Engineer: A methionine sits on a loop just past an open strand edge in our target, the toxin co-regulated pilus biosynthesis protein Q C-terminal domain-containing protein from Enterobacterales.

The target is: MIQGKTWTAPAGTTLREMLMKWAQDTRCESGASPHWTVIWPVAVTDYRLDAPLTFRGSFETMLGQMFDLYRTAQKPLYAEASRMQCVVSVTDTPAGR

The starting minibinder, our first working design, is: QPAAFRIIDPDKDPEAQREFLVRVYGRQPNGIERVEAFLQNPDFSARRRKPIEEALARLRAAQ

Structure prediction before any mutation:
Amino acid sequence: MIQGKTWTAPAGTTLREMLMKWAQDTRCESGASPHWTVIWPVAVTDYRLDAPLTFRGSFETMLGQMFDLYRTAQKPLYAEASRMQCVVSVTDTPAGR
Amino acid sequence: QPAAFRIIDPDKDPEAQREFLVRVYGRQPNGIERVEAFLQNPDFSARRRKPIEEALARLRAAQ
């Protein structure tokens, strides 16, 4: 169980940039890689932050909070993650199940 | 509203793991190489390797 780590992104950064940084800072427990990685296709829109953004919890809890926040954006964002590959895949369509 | 985030558990849903790999890496220019690299990890059991092997076969067939 992971304690309440705080994830903070400064105003002026982008969502993609900060998510990639946070993944790089997170160890991959399965051993598939040293750290988590993010696949954010160029066709999927990014967002620049006008104000600081803060989340609390584990890396996986932070992911849930982030994508819950951006599902109401004009071009909503979605994600799936695999603990086995330590990969987050970002899309602009619902992942299905 | 549909769920915005989902985490896949390969031990409980190996079919979802296979489909994740096909969907994600089928759209990547080096997708086959990335999936092949996962099979080089000696820590994956035969059970965990099976959906990776199935995904790889589907990616190769689609080329």
């Amino acid at each position: 169980m992971i304690q309440g780590k705080t994830w903070t992104a400064p105003a002026g950064t982008t969502l993609r940039e900060m998510l990639m940084k946070w993944a790089q800072d997170t160890r991959c427990e399965s051993g598939a890689s040293p750290h988590w990685t993010v696949i954010w296709p160029v066709a999927v829109t990014d967002y620049r932050l006008d104000a600081p953004l803060t989340f609390r919890g584990s890396f996986e809890t932070m992911l849930g909070q982030m994508f819950d926040l951006y599902r109401t954006a004009q071009k909503p964002l979605y994600a799936e993650a695999s603990r086995m590959q330590c990969v987050v895949s970002v899309t602009d369509t619902p992942a299905g199940r | 509203q549909p769920a915005a985030f989902r985490i896949i558990d390969p031990d409980k849903d190996p079919e979802a793991q296979r489909e994740f790999l096909v969907r994600v890496y089928g759209r990547q220019p080096n997708g086959i190489e990335r999936v092949e690299a996962f099979l080089q990890n000696p820590d994956f059991s035969a059970r965990r390797r099976k959906p990776i092997e199935e995904a790889l076969a589907r990616l190769r067939a689609a080329q």

Analyst: That is target Met84, and the binder's first strand pairs with the edge at target Ala79 and Ala81. Every structure and binding effect we discuss is computed, not measured.

Engineer: Does a binder with Phe5Met and Asn41Glu hold the target more tightly than the working design?

Analyst: No, about as tightly, by prediction. Methionine covers the ring's patch around target Leu63, Gly64 and Phe67 and adds Glu80. Glutamate rests against target Gly31, giving up a hydrogen bond to its backbone.

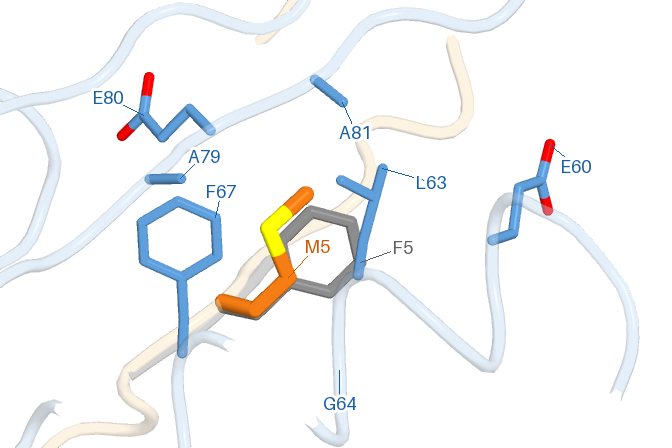
Phe5Met near target Leu63 and Phe67, with the old side chain gray, the new one orange and target residues blue. In every panel, a dashed line is a polar contact in that particular model; the description keeps to bonds found in a majority of the models.

Engineer: Say we introduce Gln1Ser and Gln17Lys. Gain, loss or no real change?

Analyst: A large predicted loss. Binder Gln17 normally hydrogen-bonds to target Ser82 and Gln85, while Gln1 only grazes target Arg71. The mutant cannot be placed reliably, so there are no new contacts to explain it.

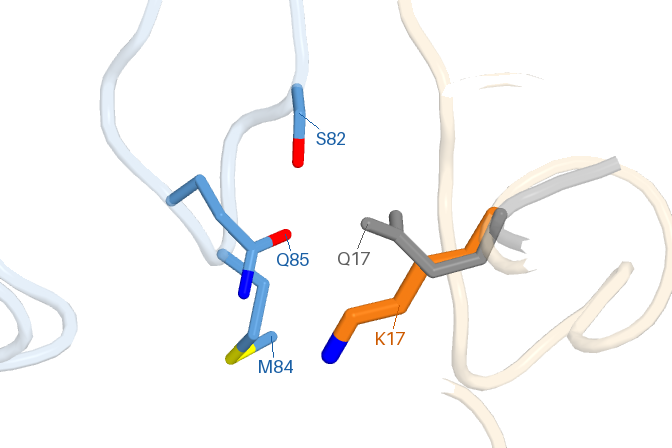
Gln17Lys near target Ser82, Met84 and Gln85.

Engineer: Where does Phe5Val with Phe44Val stand?

Analyst: Level with the working design in modelled binding. Binder Val5 keeps target Leu63, Gly64 and Phe67 but misses Ala79 and Ala81, and binder Val44 lets go of target Met84. Neither ring seems essential.

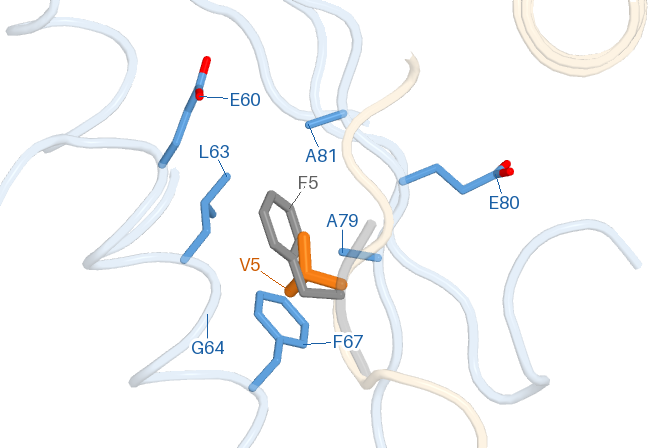
Phe5Val near target Leu63, Gly64 and Phe67.

Engineer: Do Leu21Lys and Arg23Ser tighten binding?

Analyst: No, it is predicted to be far weaker. They remove a leucine lying against target Gln85 and a salt bridge to target Glu80. No dependable pose emerges, and the edits' effects cannot be separated.

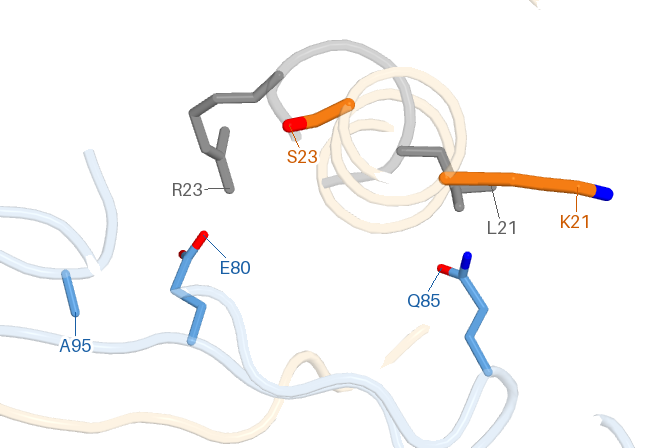
Leu21Lys and Arg23Ser near target Glu80 and Gln85.

Engineer: Suppose we make Ala4Met and Val24Ala. Gain or loss?

Analyst: No real change is expected. Methionine keeps alanine's contacts with target Phe67, Arg71 and Ala79 and reaches Tyr78, to no evident benefit. Binder position 24 only skims the target either way.

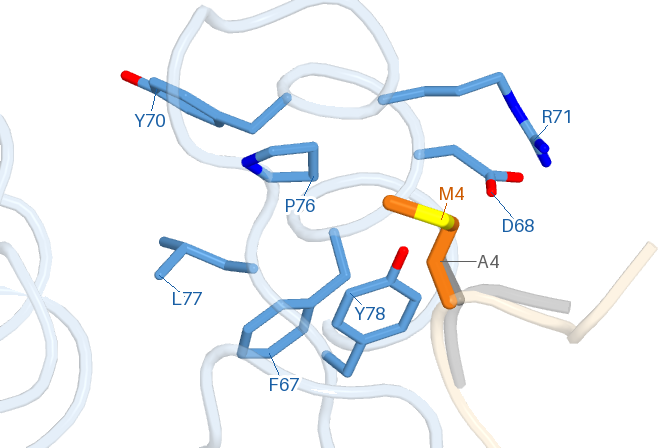
Ala4Met near target Phe67, Arg71 and Tyr78.

Engineer: Where do Pro2Ile and Phe5Ile leave us?

Analyst: Behind in predicted binding. Binder position 2 still meets target Pro94, but binder Ile5 loses target Gly64 and Ala81. Its shape may suit that patch poorly, though either edit could be responsible.

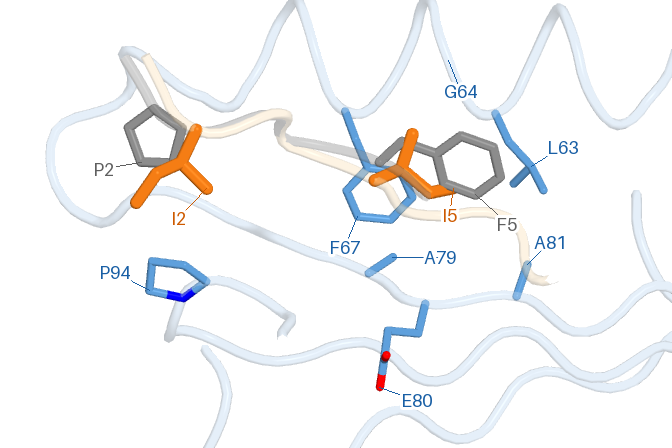
Phe5Ile and Pro2Ile near target Leu63, Phe67 and Pro94.

Engineer: Is the mutant with Leu21Ser and Ile52Leu tighter?

Analyst: No, it is modelled as about equally tight. Serine trades packing against target Gln85 for a hydrogen bond, which that amide readily makes. Binder Leu52 settles against target Met84 and Gln85, which isoleucine hardly reaches.

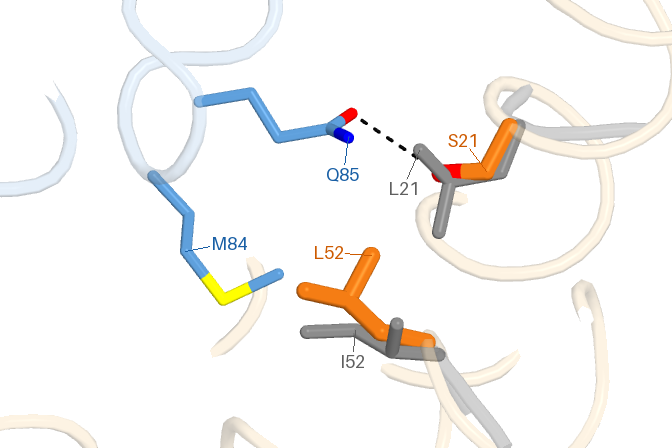
Ile52Leu and Leu21Ser near target Met84 and Gln85.

Engineer: Would Phe5Trp with Phe38Tyr be a gain or a loss?

Analyst: A predicted loss. Tryptophan picks up target Glu80 but leaves Phe67, while tyrosine preserves contact with target Ala32 and Gln85. The larger ring at binder position 5 may fit awkwardly.

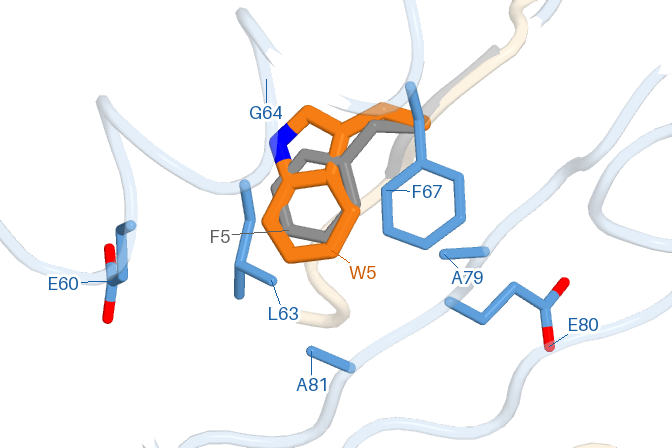
Phe5Trp near target Leu63, Phe67 and Glu80.

Engineer: How does Ile7Asp with Arg23Asn compare?

Analyst: Level in computed binding. Aspartate forms a salt bridge with target Arg83 but sits near the like charge of Glu60, and asparagine drops the bridge to target Glu80. These effects may cancel.

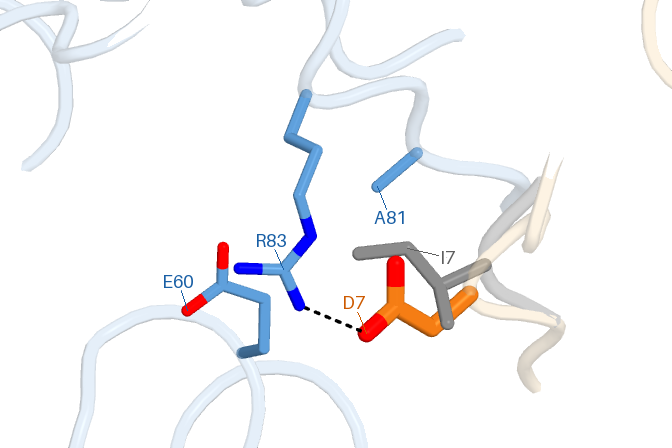
Ile7Asp near target Glu60 and Arg83.

Engineer: Does Phe5Tyr with Ile52Gly bind more tightly?

Analyst: No, less tightly, by prediction. Like tryptophan, tyrosine loses target Phe67. Glycine removes only marginal contacts, but it could loosen the binder's third helix, so the cause stays open.

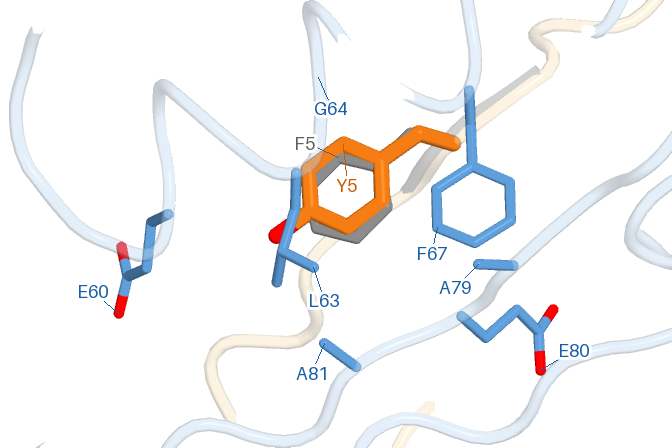
Phe5Tyr near target Leu63, Gly64 and Phe67.

Engineer: Say we put in Gln17Ser and Leu21Thr. Any change?

Analyst: Essentially none is predicted, so the starting sequence remains the working design. The hydrogen bonds to target Ser82 and Gln85 go, and packing on Gln85 fades. New contacts elsewhere, with target Ile39, Met84 and Ser30, may compensate.

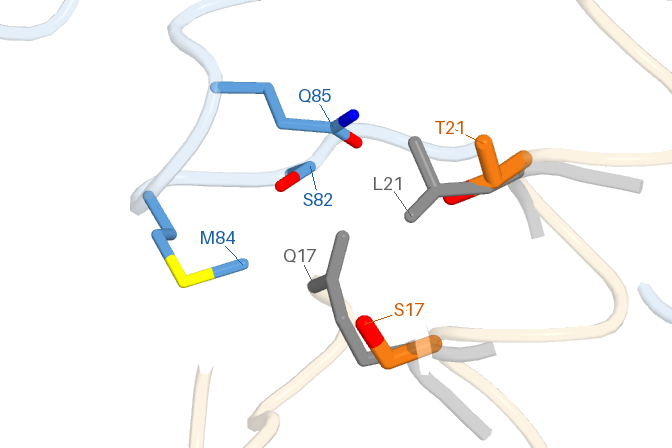
Gln17Ser and Leu21Thr near target Ser82, Met84 and Gln85.

Engineer: Where does Ala4Gly with Pro10Ser stand?

Analyst: Far ahead in predicted binding, and both edits enter the working design. Glycine gives up target Phe67 and Arg71 but keeps the backbone bond to Ala79, and serine still touches target Met84. Target Arg83 gains a backbone hydrogen bond from binder Ile8 and a salt bridge from binder Asp9. Both edits free the backbone beside the binder's strand, which may let the pairing extend.

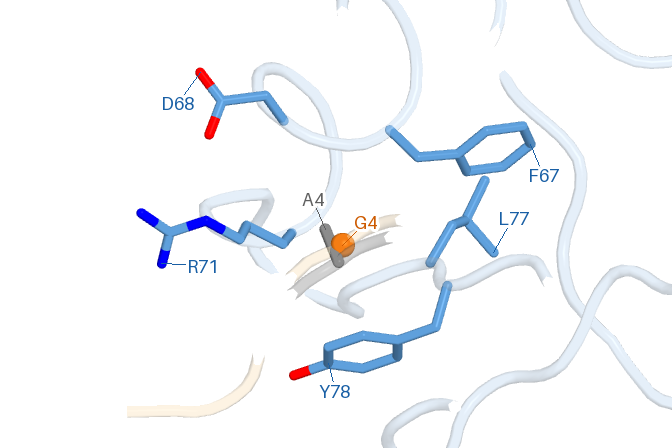
Ala4Gly near target Phe67 and Arg71.

Engineer: From there, do Arg6Tyr and Ser10Asn tighten binding?

Analyst: No, they are expected to weaken it. Tyrosine retains the backbone bonds to target Ala79 and Ala81 and adds contact with Ala95, while asparagine stays on target Met84. The contacts don't explain the decline.

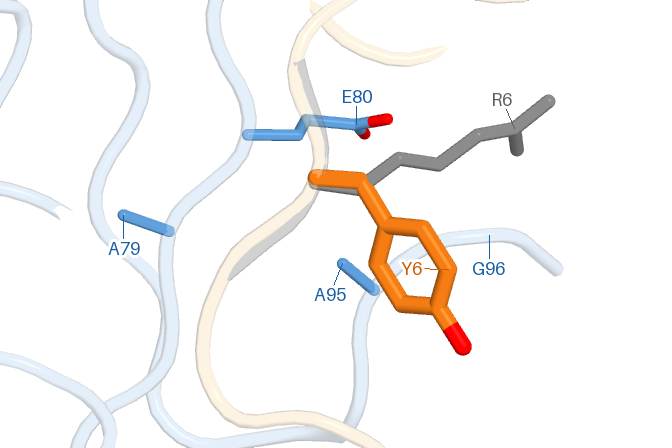
Arg6Tyr near target Ala79, Glu80 and Ala95.

Engineer: Take Ile8Trp with Arg23Asn. Gain or loss?

Analyst: A large computed loss. Tryptophan keeps the strand pairing and hydrogen-bonds to target Glu80, but asparagine loses arginine's bridge to that residue and its packing on target Gly96 and Arg97. Arg23Asn is tolerated alongside Ile7Asp, which casts suspicion on tryptophan's bulk, though the backgrounds differ.

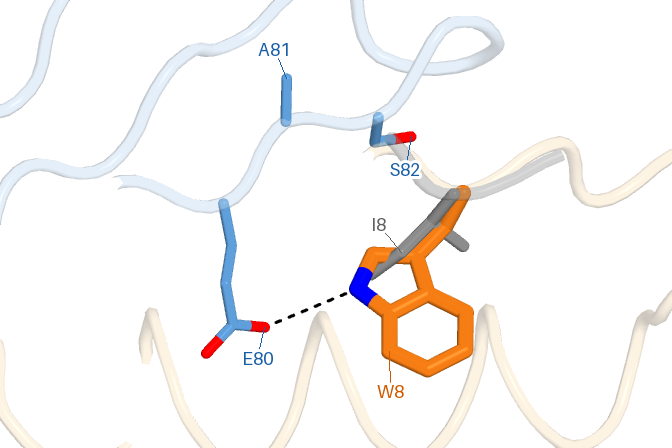
Ile8Trp near target Glu80, Ala81 and Ser82.

Engineer: How does Gln1Ser with Phe44Trp place against the working design?

Analyst: Ahead in modelled binding, and both edits carry forward. Binder position 1 still only brushes target Arg71, and tryptophan lies on target Ala32 and Met84 as phenylalanine does. A broader ring may cover those nonpolar groups better, but unchanged partners leave the credit unsettled.

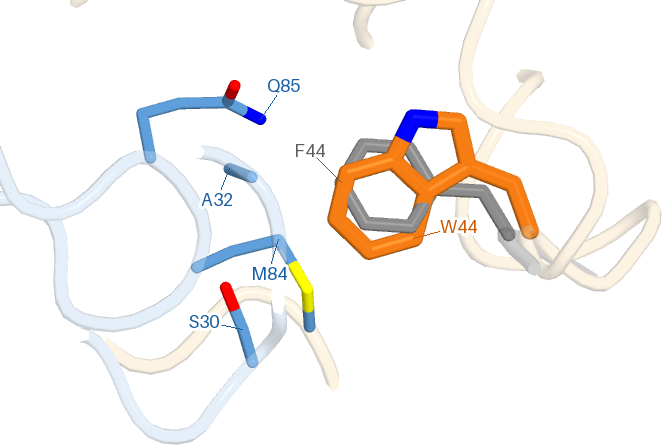
Phe44Trp near target Ala32 and Met84.

Engineer: Is binding tighter with Phe5Ile and Arg48Met?

Analyst: No, the prediction is weaker. Methionine keeps arginine's contact with target Met84. Isoleucine gains target Phe67, which the working design's ring no longer touches, but again loses target Gly64 and Ala81. The repeat suggests a poor fit.

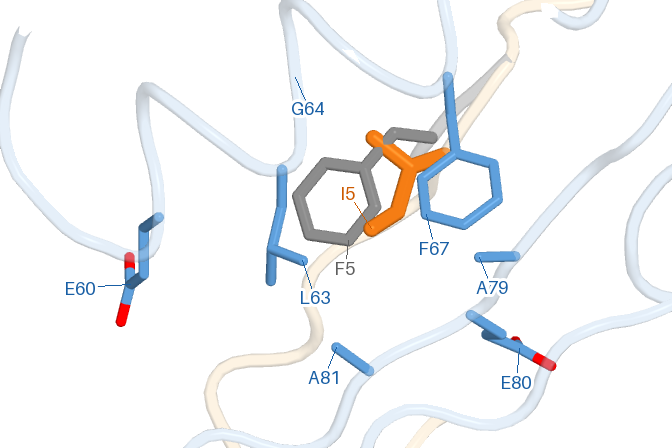
Phe5Ile near target Gly64, Phe67 and Ala81.

Engineer: Suppose we add Gly4Glu and Phe20Tyr. Gain, loss or neither?

Analyst: A large predicted loss. Glutamate restores packing on target Phe67 and Arg71 but approaches Asp68, which may repel it. Tyrosine hydrogen-bonds to the backbone of target Val87 and loses Ala81. Either edit could be costly.

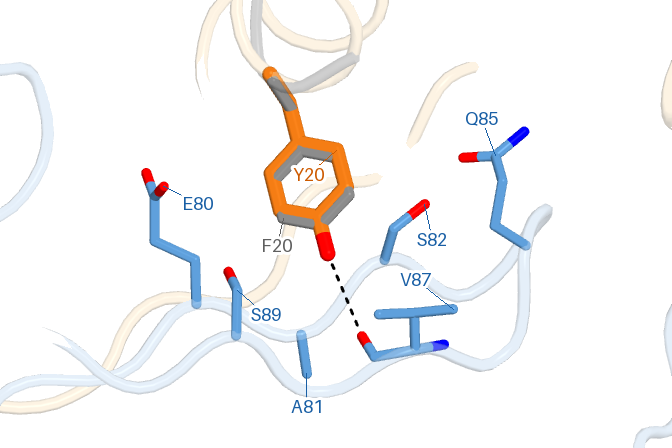
Phe20Tyr near target Ala81, Ser82 and Val87.

Engineer: Where does Ser10Pro with Gln17Tyr stand?

Analyst: Behind in computed binding. Tyrosine exchanges a hydrogen bond to target Ser82 for one to Gln85 and leans on Met84. Proline still touches target Met84, but the backbone bond and salt bridge to target Arg83 disappear. That fits the idea that proline restricts the end of the binder's strand.

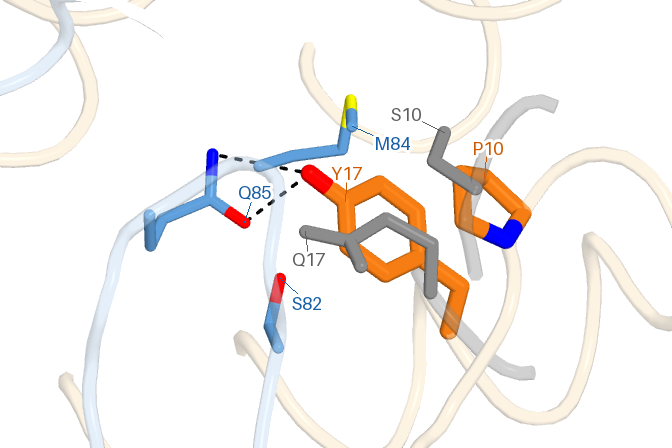
Gln17Tyr and Ser10Pro near target Ser82, Met84 and Gln85.

Engineer: Which design is best overall?

Analyst: The one carrying Gln1Ser, Ala4Gly, Pro10Ser and Phe44Trp. Its predicted binding is far better than the start's, and its interface is confidently modelled.

Its sequence is: SPAGFRIIDSDKDPEAQREFLVRVYGRQPNGIERVEAFLQNPDWSARRRKPIEEALARLRAAQ

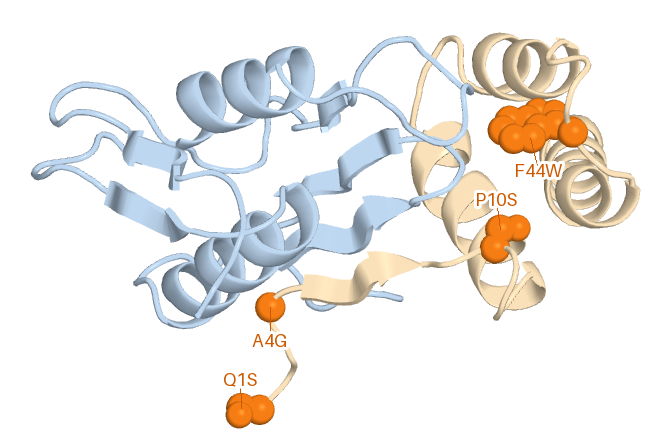
The final complex, with the target pale blue, the binder pale orange and side chains that differ from the start as orange spheres.

Engineer: What does this target want from a binder?

Analyst: The predictions favor backbone pairing from binder positions 4, 6 and 8 to target Ala79, Ala81 and Arg83, flanked by glycine at 4 and serine at 10. Binder position 5 suits phenylalanine against target Leu63 and Gly64, with methionine or valine tolerated. Binder Phe20 covers target Glu80 through Ser82, and a broad aromatic at binder position 44 covers target Ala32 and Met84. Charges complement each other, with binder Arg6 and Arg23 on target Glu80 and binder Asp9 on target Arg83.

They disfavor binders with isoleucine or larger rings at 5, tryptophan at 8, glutamate at 4 with tyrosine at 20, lysine at 17 or 21, or proline restored at 10. Each of those edits comes paired with another, so they are cautions rather than isolated causes.